Scientist: The target is a beta-lactamase-inhibitor-like, PepSY-like domain-containing protein from Cytophagales, possibly just one domain of it. The binder is a nanobody, numbered sequentially rather than by an antibody scheme.

Target: MKKVVAILSLVLFAGAMQTSYASNSVIATEIQNDELVKITIDELPAPVKETLATPAYQNWSIEEAFYNKTKDHYELSVKNGAESKTLKFGKDGKEIK

Starting nanobody: DVQLQESGGGLVQAGGSLRLSCAASGSNLSKIMAGWWRQAPGKEREFVARIVGGSAANLADSVKGRFTISIDSAENTLALQMNRLKPEDTAVYYCFASDGGEYWGQGTQVTVSS

Predicted structure:
Amino acid sequence: MKKVVAILSLVLFAGAMQTSYASNSVIATEIQNDELVKITIDELPAPVKETLATPAYQNWSIEEAFYNKTKDHYELSVKNGAESKTLKFGKDGKEIK
Amino acid sequence: DVQLQESGGGLVQAGGSLRLSCAASGSNLSKIMAGWWRQAPGKEREFVARIVGGSAANLADSVKGRFTISIDSAENTLALQMNRLKPEDTAVYYCFASDGGEYWGQGTQVTVSS
């Protein structure tokens, strides 16, 4: 069980201008990170590779792929020009939204 | 660094066939996403075919049934077999690979005369 904790304090604050942040200390939540294993594209389940080959994904290049051991699913970093995002897939090849 | 070099383009009569080849270095084509795009004069670059992880292939509707994409793992080359060519297939054909970045070949001209 892993979470990414967003520390809400902005490092750009200096001096008195940060008074609202200083007086209301940032609540630190438990920091948990998913356990990701980098994999090659051929190591993805066959249904995932088939989904990625379909026209719906034809404009996305795949930069990296990971198996998420914590959540038991697959994550791909993809790009289309300047746009980038993470796609998530189950072993059955269905995208997780 | 990934490098891609296309070959096999040329002039062919409508109804004919051509086989494009793309030699890759710096990456194993069977372990990544690779494919073919094309660009006709005055048009935007358009998807032709791709193969994912060396096994899952897809082709654009306009070329399904006429074109086939494959990988020769021993030579690390990507191929596009083009049959029943039409004048509309005239374009520069580009090899593409995605392996931690986007890599493109220089392109090979295919011209289909009627």

Where is the site?

Colleague: It spans helical residues such as the target's I41, D42 and K49, loop residues from A53 to W60, and the strand at S61 to E63. Every structure here, and every gain, loss or tie, is a computed estimate rather than a measurement.

Scientist: What does the binder mutation S30N do, in CDR1?

Colleague: S30 only grazes the target's D42. Predicted affinity is about unchanged, so the starting sequence remains the working design. Asparagine is just as peripheral, and the salt bridge from binder K31 to D42 disappears at no evident cost.

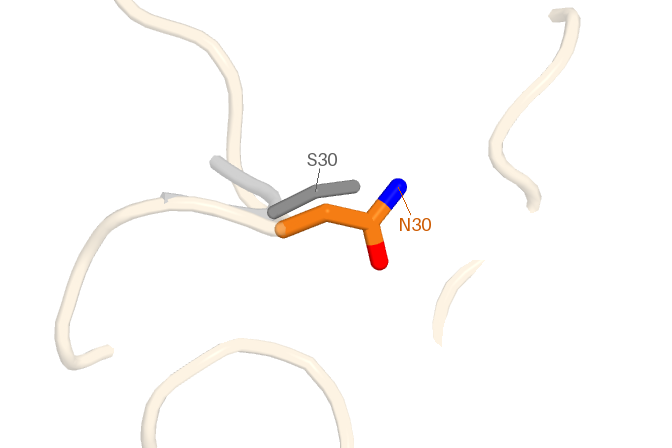
S30N, with no target residue near enough to draw; close-ups show old side chains gray, new ones orange and target residues blue. In every panel, a dashed line is a polar contact in that particular model; the text follows the consensus of the predictions, so the two can differ.

Scientist: And K31R, G53Q and S98L together?

Colleague: Besides its salt bridge, K31 pairs backbones with the target's I41. G53 skirts I41, D42 and K49, while S98 touches S61 and hydrogen-bonds to I62's backbone. The variant comes out far behind in the prediction. It has no reliable pose, and no single mutation can be blamed.

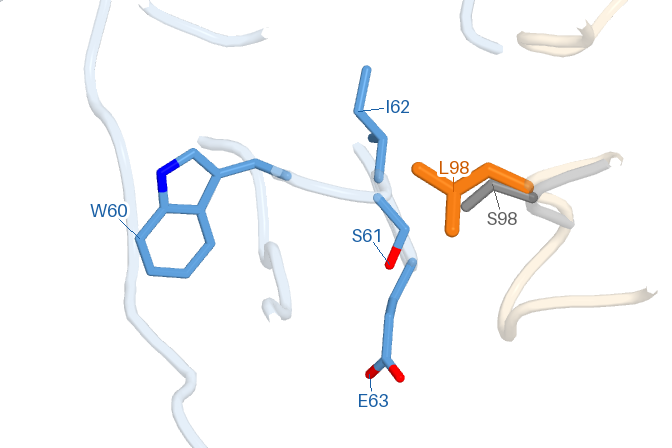
S98L overlaid on the earlier pose, beside target W60 to E63.

Scientist: What about E102K, in CDR3?

Colleague: E102 rests against the target's S61 and hydrogen-bonds to it. The predicted effect is strongly negative, with no dependable complex. Lysine cannot accept that bond, and nearby target K79 may repel it.

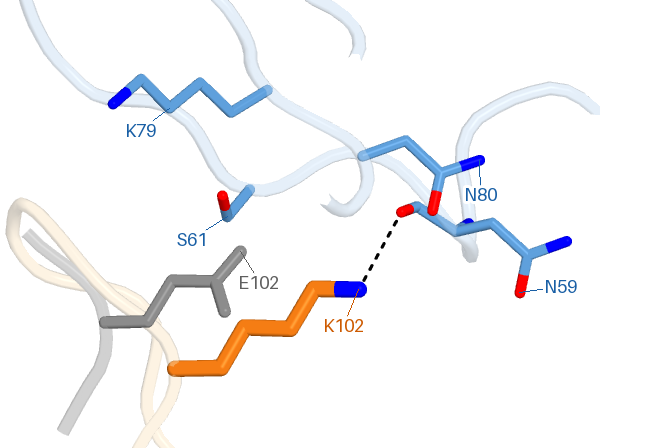
E102K near target N59, S61, K79 and N80.

Scientist: How do S30R, R50S and S98F fare?

Colleague: S30 is peripheral and S98 meets the strand, while R50, in CDR2, hydrogen-bonds to the backbone of target L52, Y57, Q58 and W60. Predicted affinity is much lower, and the pose is uncertain. Serine probably cannot span that loop as arginine does, though the other mutations may contribute.

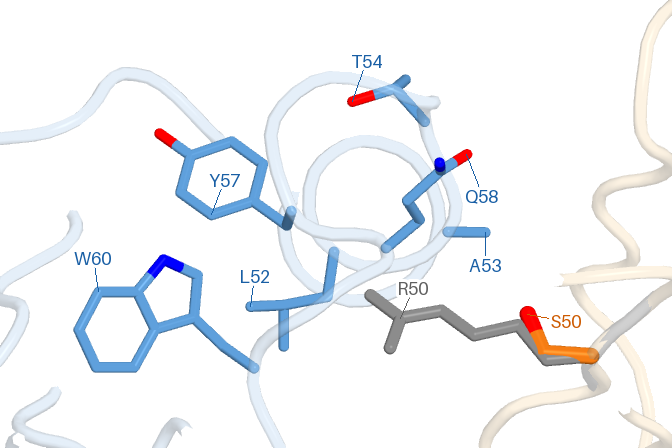
R50S overlaid on the earlier pose, near target L52, Y57, Q58 and W60.

Scientist: What happens with V52I?

Colleague: The binder's V52 sits against target K49, L52 and A53. The modelled interface improves, and this becomes the working design. Isoleucine keeps those contacts and reaches I62, so its extra carbon likely fills a hydrophobic gap. Binder K31 also picks up target T40.

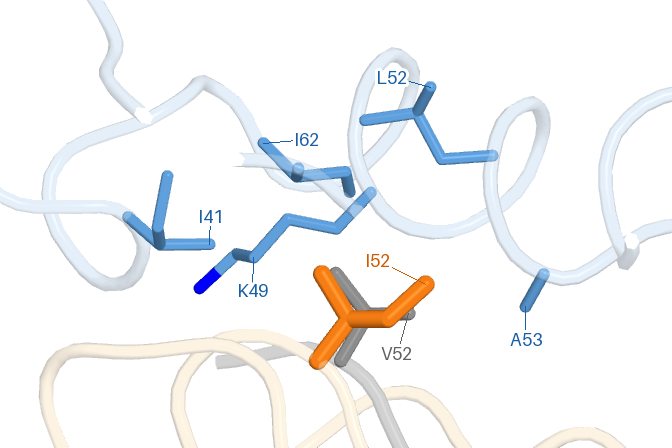
V52I among target I41, K49, L52, A53 and I62.

Scientist: And R50S with F96L and G101L?

Colleague: R50 holds the target's loop, F96 leans on S61, and G101's backbone hydrogen-bonds to E63. This combination falls far behind in the prediction, without a credible pose. Both the loop and strand contacts may be disrupted, but their shares cannot be separated.

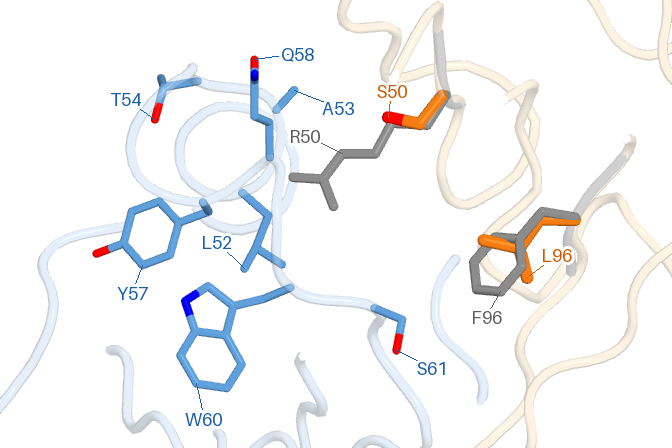
R50S and F96L overlaid on the earlier pose, near target L52, Y57, W60 and S61.

Scientist: What does N58Q do, in CDR2?

Colleague: N58 touches the target's A53 and hydrogen-bonds to its backbone. Predicted affinity is higher, so the mutation is kept. Glutamine lies against A53 and T54, bonding to T54's backbone and the target's own Q58. The longer side chain seems to carry its amide farther along the loop.

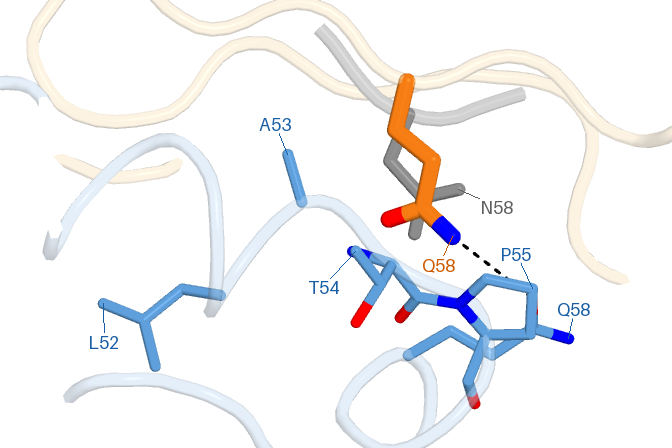
N58Q beside target A53, T54, P55 and Q58.

Scientist: And Q58D at that same position?

Colleague: It replaces the glutamine that reaches target T54 and Q58. The modelled interface deteriorates sharply. Aspartate touches only A53, and binder R50 trades its bond to W60 for one to T54. Aspartate is shorter and cannot donate a hydrogen bond, which probably suits this loop poorly.

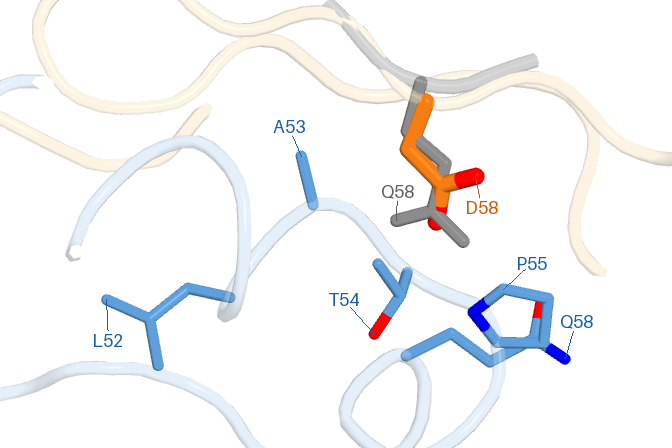
Q58D beside target A53, T54, P55 and Q58.

Scientist: What about G53R alone?

Colleague: G53 lies at the fringe of target I41, D42 and K49. The predicted effect is large and negative. No trustworthy pose emerges; arginine may be too bulky here, or repelled by K49.

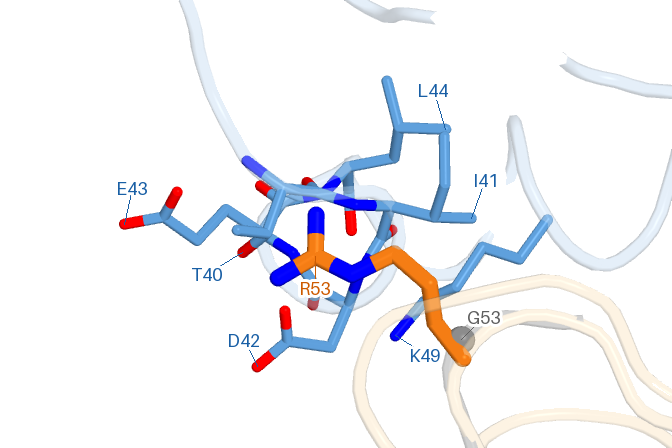
G53R overlaid on the earlier pose, near target I41, D42 and K49.

Scientist: And G53R with R50T and I52M?

Colleague: These also replace the loop-binding arginine and the isoleucine nestled against target L52 and I62. Predicted affinity is far lower, with the placement unresolved. G53R does that by itself, so this says little about the other mutations.

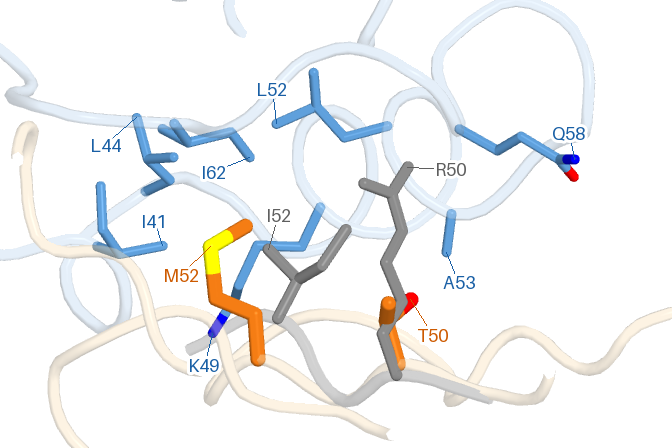
R50T and I52M overlaid on the earlier pose, near target K49, L52, Q58 and I62.

Scientist: How do S30N, A34V and A57L fare?

Colleague: S30 brushes target D42, A57 brushes A53, and A34 has no stable target contact. The variant comes out ahead in the prediction, and all three mutations carry forward. The new residues add no contacts and binder E102 loses its packing against S61, so contacts don't explain the gain. S30N was neutral earlier, which hints at the other two without singling out either.

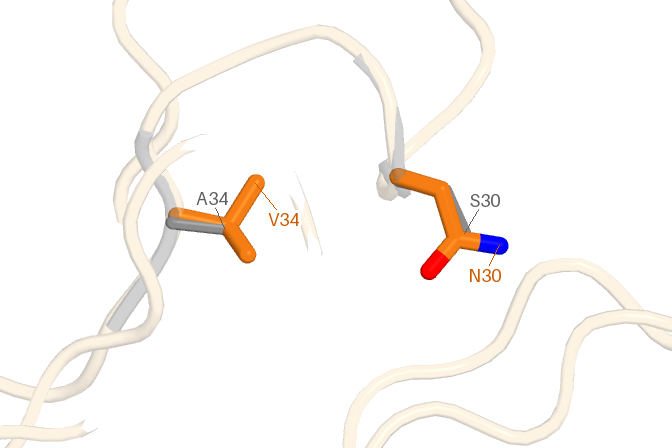
S30N and A34V, with no target residue near enough to draw.

Scientist: What does I52Y do?

Colleague: I52 fits among target K49, L52, A53 and I62. The modelled interface deteriorates badly, leaving no convincing pose. A space that accepts valine and favors isoleucine is probably too tight for tyrosine's ring.

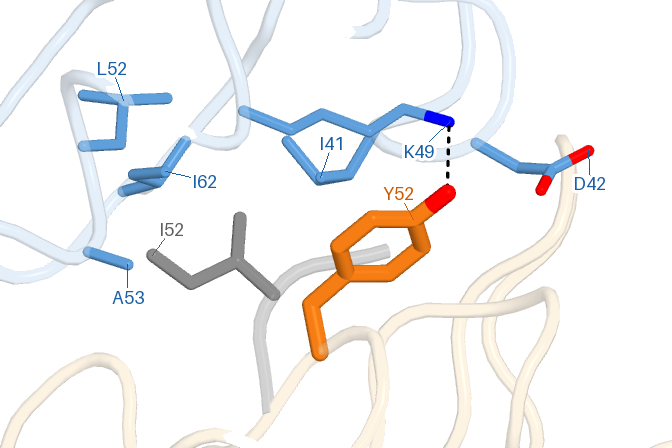
I52Y among target I41, K49, L52, A53 and I62.

Scientist: And I32V, in CDR1?

Colleague: I32 makes only glancing contact with the target's I41. The predicted effect is neutral, so isoleucine stays. Valine is equally marginal, suggesting that the missing carbon does little at the interface.

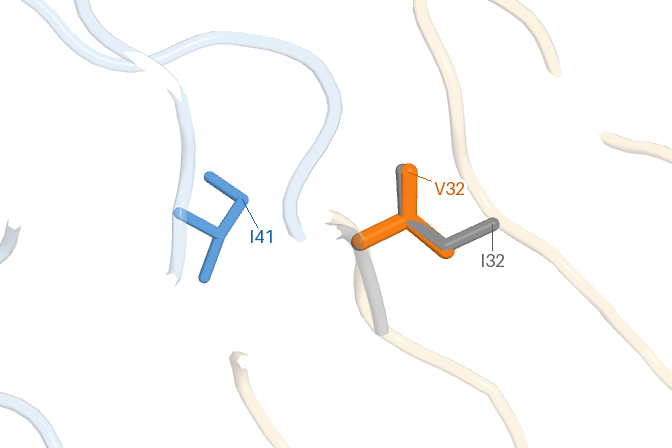
I32V near target I41.

Scientist: What about R50V, L57W and Q58R?

Colleague: R50 bonds to the target's loop backbone, L57 grazes A53, and binder Q58 engages A53 and T54. Predicted affinity is lower. Valine loses steady contact and tryptophan stays marginal. The new R58 lies along A53, T54 and P55, bonding to A53's backbone and target Q58. It may partly make up for R50, but the trial cannot isolate that.

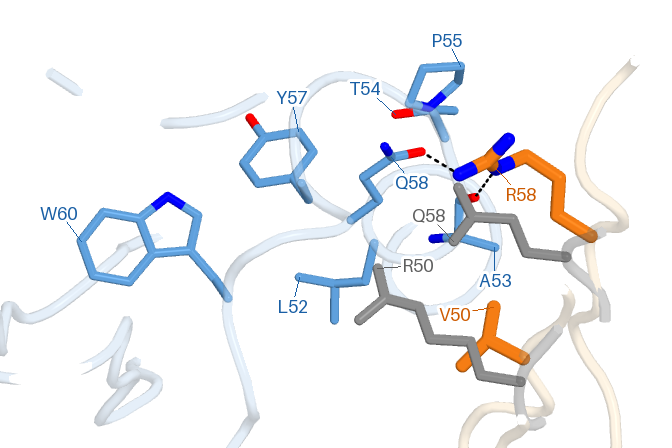
Q58R and R50V near target L52 to P55, Y57, Q58 and W60.

Scientist: And G53S, L57M and S98Y?

Colleague: G53 and L57 touch the target only lightly, while S98 bonds to its I62 backbone. The variant lands well behind in the prediction. Yet S53 hydrogen-bonds to D42 and K49, and Y98 contacts I41, I62 and E63, bonding to E63's backbone; M57 stays marginal. Meanwhile binder K31 loses T40 and its backbone pairing with I41, and I52 loses I62. The added bulk may push existing contacts apart.

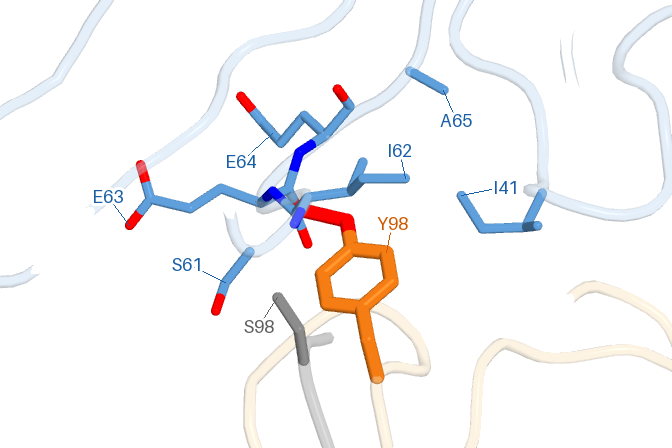
S98Y near target I41 and S61 to A65.

Scientist: What happens with N30L?

Colleague: N30 just skims the target's D42. Predicted affinity holds about level, and asparagine stays. Leucine skims it too, so this position seems to sit too far out for polarity to matter much.

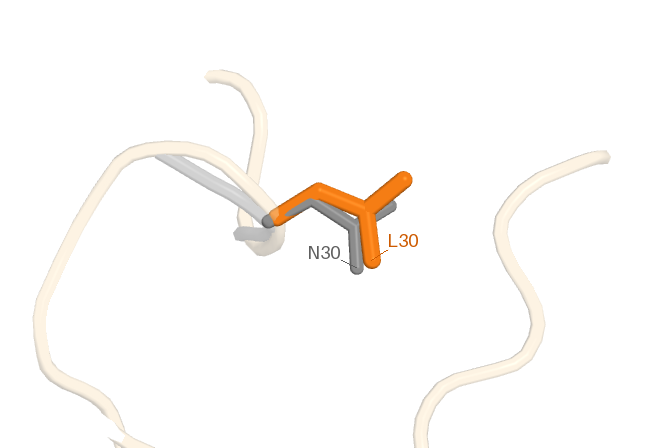
N30L, with no target residue near enough to draw.

Scientist: How about R50Q, I52Q and G100A?

Colleague: R50 holds the target's loop, I52 fills the hydrophobic patch, and G100 pairs backbones with E63. The predicted effect is heavily negative, and no pose can be trusted. Shorter reach at 50, polarity at 52 or a more restricted backbone at 100 could each contribute.

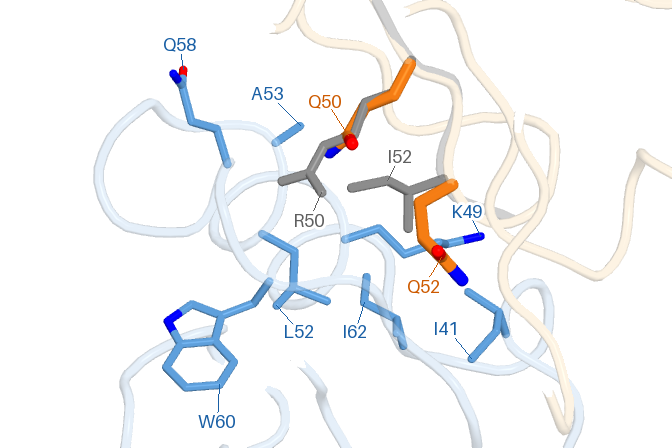
R50Q and I52Q overlaid on the earlier pose, near target K49, L52, Q58, W60 and I62.

Scientist: Which design is best overall?

Colleague: The one carrying S30N, A34V, V52I, A57L and N58Q. It comes out far ahead of the start in the prediction, with a confidently modelled interface.

Final nanobody: DVQLQESGGGLVQAGGSLRLSCAASGSNLNKIMVGWWRQAPGKEREFVARIIGGSALQLADSVKGRFTISIDSAENTLALQMNRLKPEDTAVYYCFASDGGEYWGQGTQVTVSS

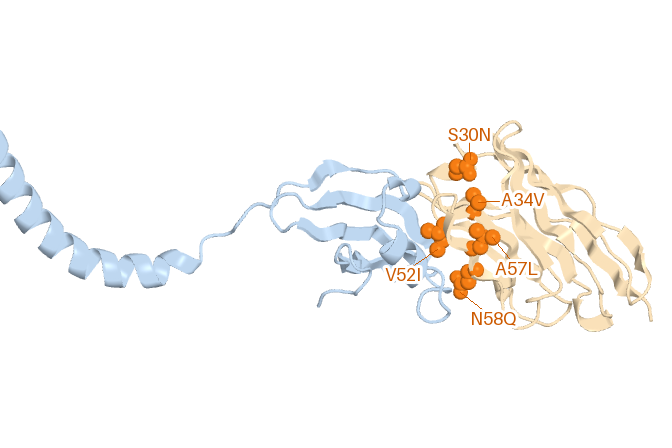
The final complex, with the target pale blue, the binder pale orange and side chains that differ from the start as orange spheres.

Scientist: So what does this target want from a binder?

Colleague: The predictions favor a medium-sized, branched hydrophobic residue at binder position 52, with isoleucine reaching target L52 and I62. Along the target's loop they favor long hydrogen-bond donors: glutamine at 58 and arginine at 50, although R50 is only ever replaced alongside other mutations.

At the target's strand, the best model has M33 and F96 packing against S61, with hydrogen bonds from S98, G100 and E102. K31's backbone pairs with target I41, while its salt bridge appears dispensable. Positions 30 and 32 tolerate the single swaps tried, and V34 and L57 belong to a favored combination.

The predictions argue against tyrosine at 52, arginine at 53, aspartate at 58 and lysine at 102. Larger residues at 98 are also suspect, though seen only in combinations, and new contacts that displace established ones are best avoided.